The binder covers a mostly nonpolar face of the glucose-specific EIIA component of the bacterial PTS system, a protein that relays phosphate during sugar uptake. Much of that face is strand, with an exposed edge that another strand can pair with. Around it lie oily side chains, a few glycines, and scattered charges of both signs. A binder here has to satisfy the edge, cover the oily patches and answer the charges.

Every structure and every binding effect described here comes from computation, and only experiments could confirm them.

Target sequence: MSETLILKAPVSGVVYPLERVPDPVFAQKLVGDGLSVDPTDSCLRAPCAGEVIHVHPASHALTLRTAEGVEVLMHIGIDTVSMKGAGFTPRVKAGDRVETGAPLIDFDLDAVATQAKSLLTQIIITSL

Starting binder: QGEITFEVKVDEKDFKAFLEALKKISPEVAEALEKAWKENPNNIPLLPANIPDSSPKEVKKALRKVPKNPDSGFFPVKEFKVTFKR

Structure prediction before any mutation:
Amino acid sequence: MSETLILKAPVSGVVYPLERVPDPVFAQKLVGDGLSVDPTDSCLRAPCAGEVIHVHPASHALTLRTAEGVEVLMHIGIDTVSMKGAGFTPRVKAGDRVETGAPLIDFDLDAVATQAKSLLTQIIITSL
Amino acid sequence: QGEITFEVKVDEKDFKAFLEALKKISPEVAEALEKAWKENPNNIPLLPANIPDSSPKEVKKALRKVPKNPDSGFFPVKEFKVTFKR
């Protein structure tokens, strides 16, 4: 039996297959299956209602859990952990419940484009 | 058995505005995307599935200049439809 989850785009941009991400952990789907977006704006927003179950200490990644128990990782850019939170402003914390469209992380698009390996932002199903 | 598929949905007006902006930069890519959309008008494959990995940097820069929808901030992708089995 097939199930369907609708995710609003958490950032505006151009979608790329996960295989094009310049990081083999993501490109080979070792974290999970998904896609990536090359962003044109600078606010990551909730793709659906759910609970924030983790915000990375460097504020570049966040996992949301849906009512159905599906876990969605949103990871801004590649090698952005090395920025150590610079250019990222979380708007939520673990335990928060959010509605679709709620601001999750503001990021400095120009800083990420300059300092990170890539702006490609991953949206990955990590648990079903 | 844990198969997942992704379908990208775009607003038709936003997609057409995106195509018009893209035509000014790469008419060949815009034409290929428009053709793919006409063959599958409800869902578009992951963009840019029809653009080679070696696409020029100028094409990527130009895609960032495509106008955003001023009301929503989303463009051209509106939502992803994720289908899975448990």

In the starting model, the binder's strand 2 lies along the target's edge. K78, F80, V82 and F84 pair backbone to backbone with target A9, L7, L5 and E3. Binder I4, F6 and F84 cover oily ground around target L35, I125 and L128. The binder loop at L46, L47 and P48 meets target V15 and Y16, while D53 and R86 form salt bridges with target R20 and E3. This design is the first template. Each candidate below changes one or two residues of the current template, and a swap is carried forward only where the text says so.

## F18Y

What happens when F18, on the binder's helix 1, becomes tyrosine? The swap is computed to be neutral, and the template stays. F18 only grazes target V14, and the position of Y18 is not modelled with confidence. A likely reason is that a residue with so little contact has little to lose or gain from one added hydroxyl.

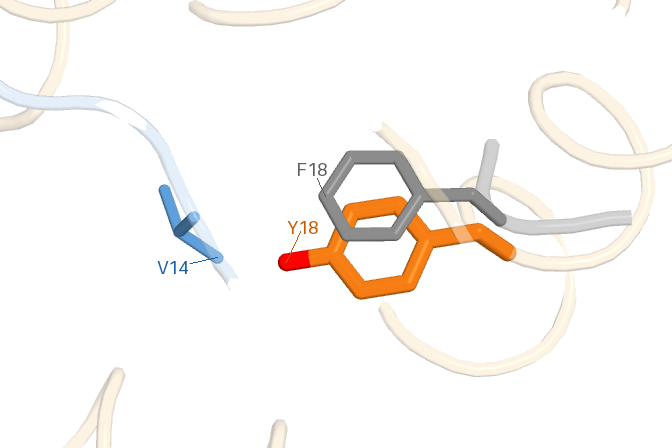
Close-up of F18Y, with the old side chain in gray, the new one in orange and target V14 in blue. In every panel, a dashed line is a polar contact in that particular model; a bond that most other predictions lack is treated as absent in the text.

## F6H with F84R

What if two phenylalanines on the binder's strands change together, F6 to histidine and F84 to arginine? The pair is a predicted loss, and the template stays. F6 lies against target D33, G34, L35 and I125. F84 covers target E3, V70 and L128 while its backbone pairs with E3. Neither new side chain has a dependable position, so the loss can't be assigned to one swap. Perhaps more polar side chains cover these oily patches less well.

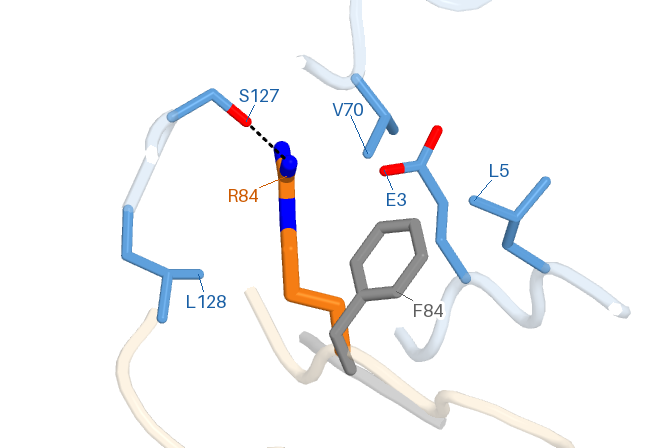
Close-up of F84R, with target E3, L5, V70, S127 and L128.

## L47M

Does the binder loop at L47 accept methionine, a longer and more flexible oily side chain? It does: the model shows no real change, and the template stays. L47 pairs through its backbone with target V15 and Y16. In the candidate that pairing is gone, and M47 rests its side chain on target V14 and Y16 instead. Neighboring P48 gives up its own contact with Y16. The likely reading is an even trade, one oily side chain for another.

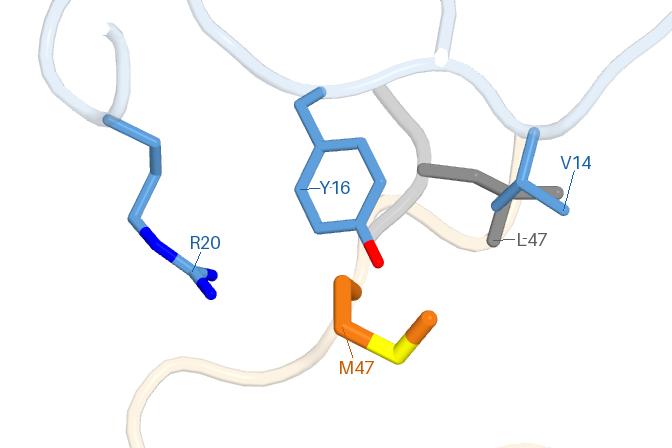
Close-up of L47M, with target V14, Y16 and R20.

## L63Y with F84Y

How does the template respond to two tyrosines, one replacing L63 on the binder's helix 3 and one replacing F84 on strand 2? The pair is computed to be neutral, so the template stays. L63 sits against target V14, and F84 against E3, V70 and L128. Neither tyrosine is placed with confidence, so the contacts don't explain the result. Two small effects could also be canceling each other.

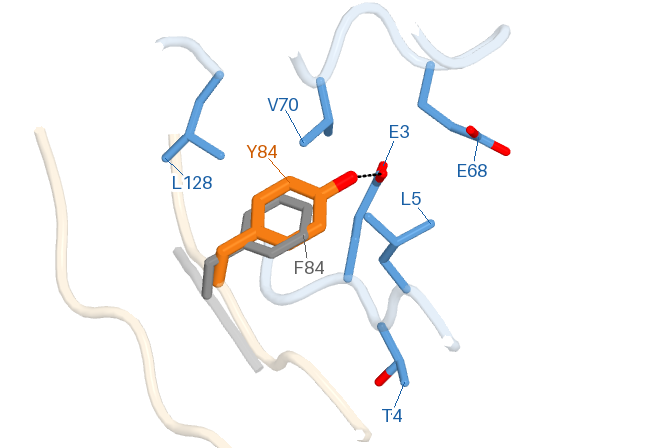
Close-up of F84Y, with target E3, T4, L5, E68, V70 and L128.

## E79A

What does the binder's E79, on strand 2, contribute beyond its backbone? Cutting it back to alanine makes no predicted difference, and the template stays. The glutamate lies along target I6, and the alanine has no confident position. Since its main neighbor is an oily residue, the acid's charge probably has no partner here to miss.

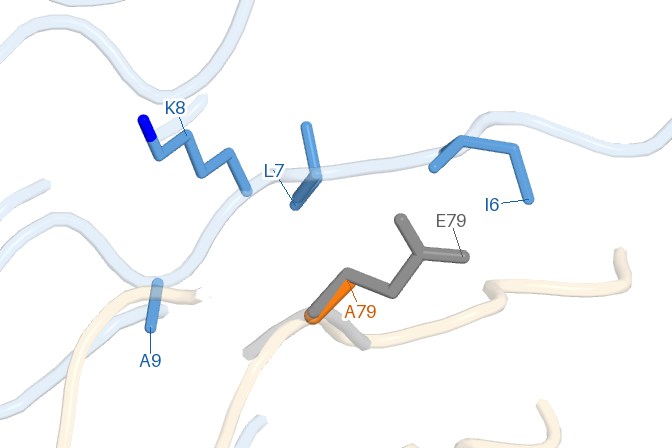
Close-up of E79A, with target I6, L7, K8 and A9.

## L47F with K85R

Can the binder's L47 loop take a phenylalanine while K85, near the chain's end, becomes arginine? The pair comes out level with the template, which stays. L47 starts with its backbone pairing to target V15 and Y16, and K85 only brushes M1, S2 and L128. Neither replacement is confidently placed. K85R keeps the positive charge, which may be why it causes no visible trouble, but the two swaps are not separated.

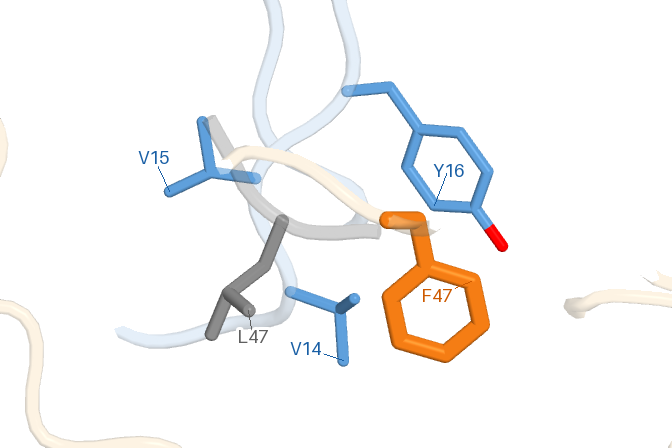
Close-up of L47F, with target V14, V15 and Y16.

## F6K

What if the binder's F6, on strand 1, becomes lysine with nothing else altered? The swap is computed to be neutral, and the template stays. F6 covers target D33, G34, L35 and I125. K6 forms a salt bridge with D33, its side chain hydrogen-bonds to the backbone of G34, and it still touches G34 and L35. It also sits near target K29, a like charge, and no longer covers I125. Elsewhere, binder K85 gains contact with S2, while P48 loses Y16 and V82 loses L7. The new attraction to D33 plausibly offsets the lost oily cover.

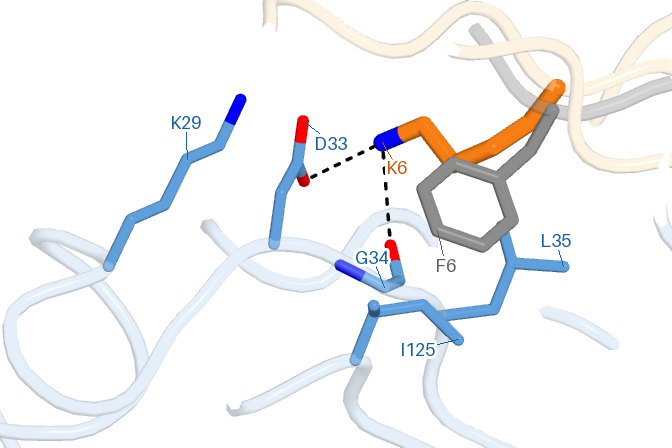
Close-up of F6K, with target K29, D33, G34, L35 and I125.

## K78L with K81R

What do two swaps on the binder's strand 2 do together, K78 to leucine and K81 to arginine? They give a predicted gain, and both carry forward into a new template. The backbone of residue 78 pairs with target A9 before and after, but L78 also lays its side chain on A9. R81 keeps the contact with target I6 and gives up T4. There are costs: F75 loses its backbone pairing with G13, V77 its contact with V15, and F80 its contact with L7. An oily side chain beside A9 is a plausible source of the gain, though nothing separates it from K81R.

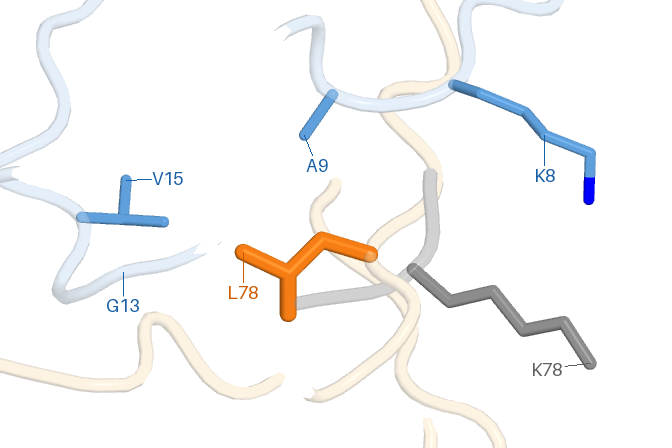
Close-up of K78L, with target K8, A9, G13 and V15.

## F74Q

How does the template fare when F74, in the binder loop before strand 2, becomes glutamine? This too is a predicted gain, and F74Q joins the template. In the current template, F74 has no steady contact with the target. Q74 touches target K8, and its side chain hydrogen-bonds to the backbone of A9. Nearby, L46 gains backbone pairing with V15, L47 moves its contact from V14 to V15, and P48 reaches V14. A polar side chain probably suits this spot because it can bond with exposed backbone, which phenylalanine's side chain cannot.

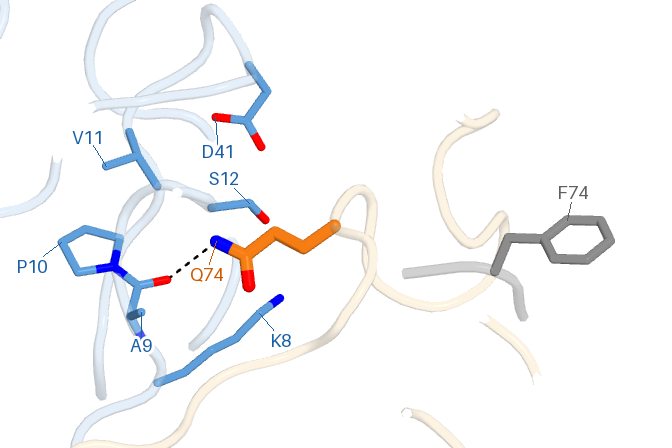
Close-up of F74Q, with target K8, A9, P10, V11, S12 and D41.

## R64K

Does R64, on the binder's helix 3, need to be arginine, or will lysine do? Lysine is computed to be neutral, and the template stays. R64 touches target T40 and forms a salt bridge with D110. K64 keeps T40 but not the salt bridge. The positive charge remains in the neighborhood, which may be enough to hold the balance.

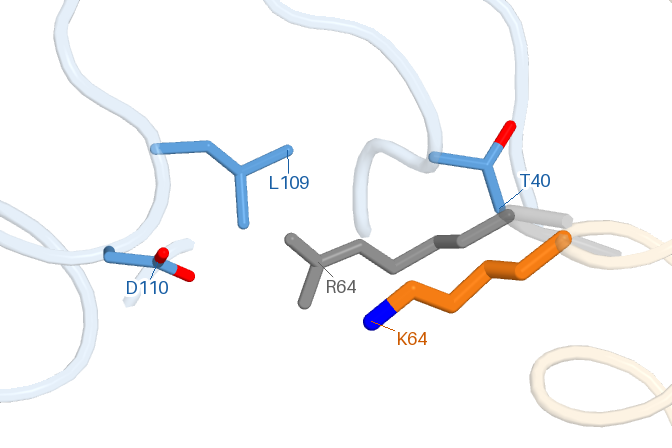
Close-up of R64K, with target T40, L109 and D110.

## R64Y

And if the same R64 becomes tyrosine, large but uncharged? This swap is computed to be strongly unfavorable, and the template stays. Y64 still touches target T40 and adds L109, but it has no salt bridge with D110. The binder loop also suffers: L46 loses its backbone pairing with V15, and L47 its contact there. Since lysine also lacks the salt bridge without a penalty, the more likely problem is losing the positive charge altogether.

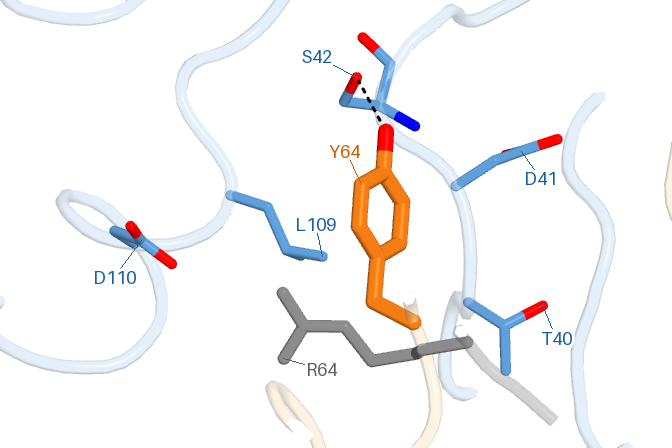
Close-up of R64Y, with target T40, D41, S42, L109 and D110.

## P56Y

What does a tyrosine bring in place of P56, on the binder's helix 3? The swap is a predicted gain, and P56Y enters the template. P56 merely skims target Y16. Y56 lies against target V14, Y16 and D38 and hydrogen-bonds with D38. Elsewhere, L63 reaches G13, and the backbones of F75 and P76 bond to S12. In exchange, P48 loses V14, R64 its salt bridge with D110, and V77 its contact with K8. The likely advantage is that tyrosine offers both a broad ring for the oily neighbors and a hydroxyl for the acid.

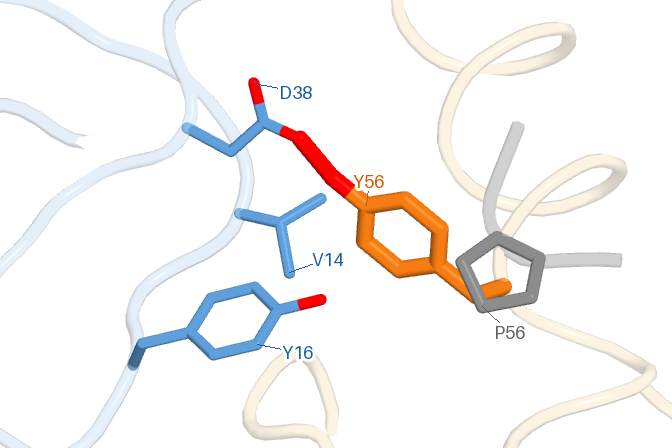
Close-up of P56Y, with target V14, Y16 and D38.

## L46E with F84Y

What if the binder loop's L46 becomes glutamate while F84, on strand 2, becomes tyrosine? The pair is a predicted loss, and the template stays. L46 lightly touches target G13, V14 and V15, whereas E46 finds no steady contact. Y84 keeps everything F84 had and adds a hydrogen bond with E3, though neighboring T83 loses its bond to T4. Suspicion falls on the acid, since a charge is poorly suited to an oily stretch, but this pair alone can't settle it.

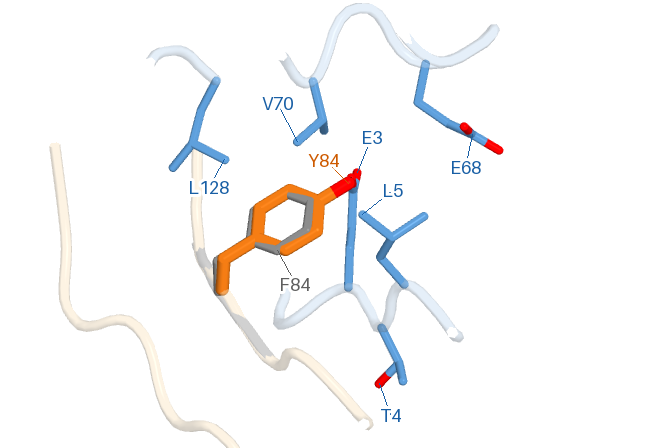
Close-up of F84Y, with target E3, T4, L5, E68, V70 and L128.

## L46E with L47V

How does the binder loop respond when both leucines change, L46 to glutamate and L47 to valine? This is also a predicted loss, and the template stays. E46 now rests on target P17. V47 touches V14, where L47 had touched V15, and K68 gains contact with D41. As in the previous pair, a glutamate sits at 46 among mostly oily neighbors, which may be the cost. The contribution of L47V remains open.

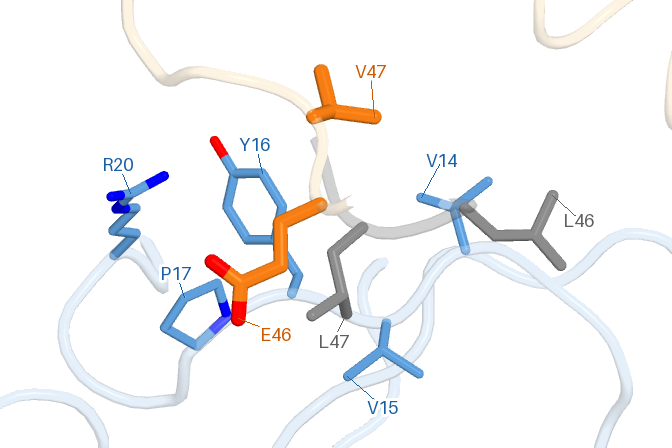
Close-up of L47V and L46E, with target V14, V15, Y16, P17 and R20.

## N69E with F84I

What follows when N69, in a binder loop, becomes glutamate and F84, on strand 2, becomes isoleucine? The pair is computed to be strongly unfavorable, and the template stays. N69 has no steady target contact, while F84 covers E3, V70 and L128 and pairs with the backbone of E3. Neither new side chain is confidently placed. Isoleucine is oily but lacks the broad ring, so reduced cover at 84 is a possible cause, though N69E can't be excluded.

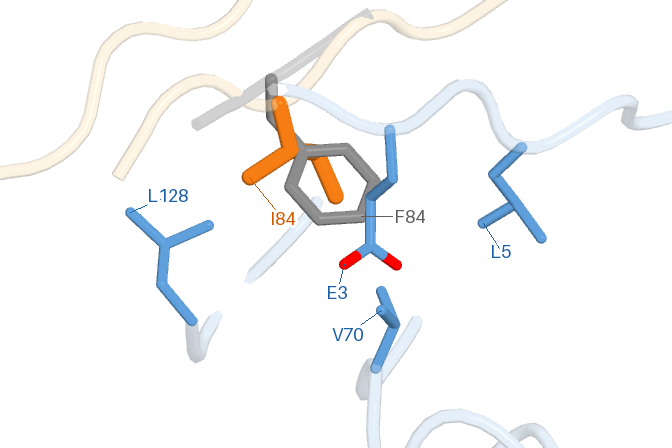
Close-up of F84I, with target E3, L5, V70 and L128.

## L47V with F80I

Can the binder take two smaller oily side chains at once, L47 to valine in the loop and F80 to isoleucine on strand 2? Together they bring a predicted gain, and both enter the template. V47 holds the same contact with target V15. I80 keeps its backbone pairing with L7 and its cover of A9 and L35, losing only I123. Q74 gains R45 and R86 gains contact with E3, while F75 loses its backbone bond to S12 and T83 its bond to T4. Perhaps the smaller side chains simply fit more easily, but the contacts don't show a clear source, and the two swaps are not separated.

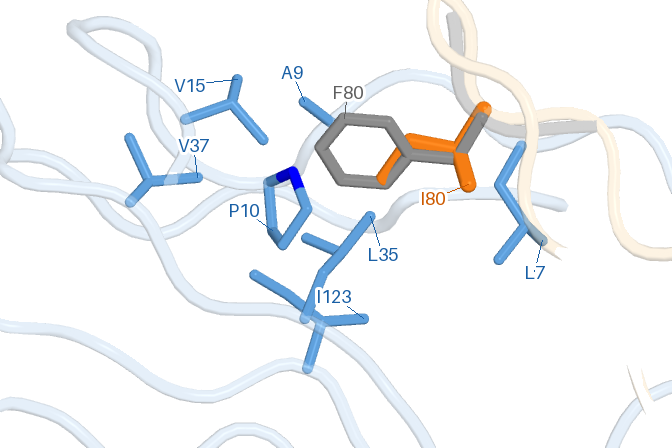
Close-up of F80I, with target L7, A9, P10, V15, L35, V37 and I123.

## T83H

Would a histidine serve better than T83 on the binder's strand 2? It is a predicted loss, and the template stays. T83 only skims target S2, E3 and T4, while H83 hydrogen-bonds with T4 and rests against it. R64 also regains its salt bridge with D110. Yet V47 loses V15, Q74 loses R45, and L78 loses A9. The bulkier ring may disturb its surroundings, so that a local improvement costs more than it returns.

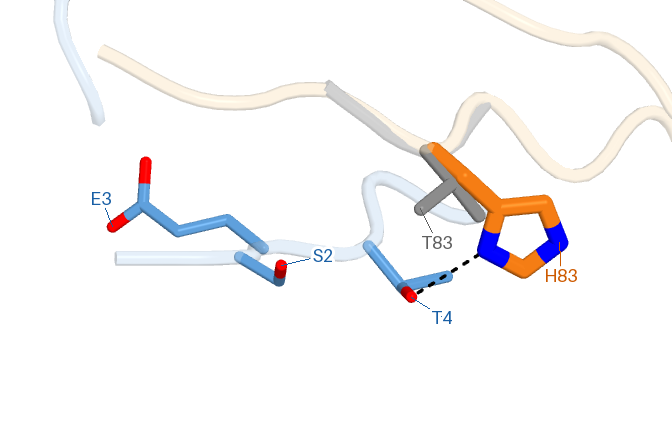
Close-up of T83H, with target S2, E3 and T4.

## L63I

Is isoleucine an adequate stand-in for L63 on the binder's helix 3? The swap is computed to be strongly unfavorable, and the template stays. L63 touches target G13 and T40, and I63 keeps only T40. V47 also loses V15, and Q74 loses R45. Both side chains are oily and equal in size, so the difference probably lies in their shape, though so large an effect is more than these contacts explain.

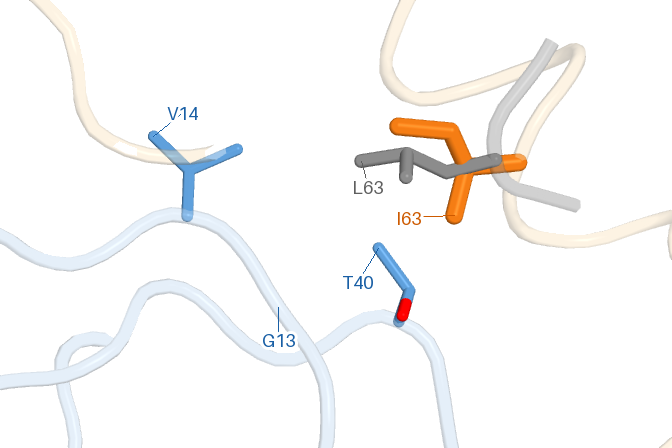
Close-up of L63I, with target G13, V14 and T40.

## The overall best

The best design is the template that came out of L47V with F80I. It carries L47V, P56Y, F74Q, K78L, F80I and K81R, and is predicted to be far better than the start.

Final binder: QGEITFEVKVDEKDFKAFLEALKKISPEVAEALEKAWKENPNNIPLVPANIPDSSYKEVKKALRKVPKNPDSGQFPVLEIRVTFKR

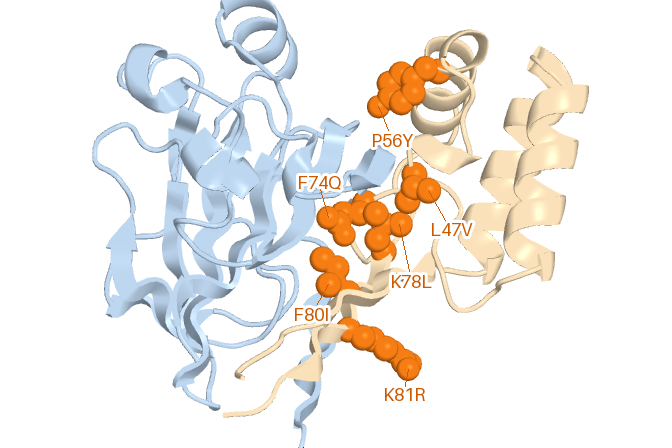
The whole final complex, with the target in pale blue, the binder in pale orange and the side chains that differ from the start as orange spheres.

## What this target wants from a binder

The predictions favor a strand laid along the target's edge, with binder residues 78, 80, 82 and 84 pairing with A9, L7, L5 and E3. On that strand, oily side chains suit 78 and 80. Leucine at 78 and isoleucine at 80 each arrived with a partner swap, so their separate shares are unknown. Position 84 seems to want an aromatic ring: arginine and isoleucine appear only in losing pairs, while tyrosine appears in one neutral pair and one losing pair. At 83, threonine is favored over histidine.

Helix 3 carries much of the rest. Tyrosine at 56 serves target V14, Y16 and D38 together. Position 64 favors a positive charge, with lysine matching arginine and tyrosine falling far behind. Leucine at 63 is strongly favored over isoleucine, although a tyrosine there was neutral in an earlier template, alongside F84Y.

In the loops, a polar side chain such as glutamine suits 74, where it can bond to target backbone. Position 47 tolerates several oily side chains. Glutamate at 46 is best avoided, since both pairs containing it lose, though it was never tried alone. Position 6 accepts either an oily ring or a lysine that reaches D33, while histidine appears there only in a losing pair.

Positions 18 and 79 look forgiving, and changes there are predicted to matter little. The broader advice is to match each patch in kind: oily cover for oily ground, polar groups for exposed backbone, and positive charge near the target's acids. It also pays to check the neighbors, because a swap that improves its own contacts can still be a predicted loss overall.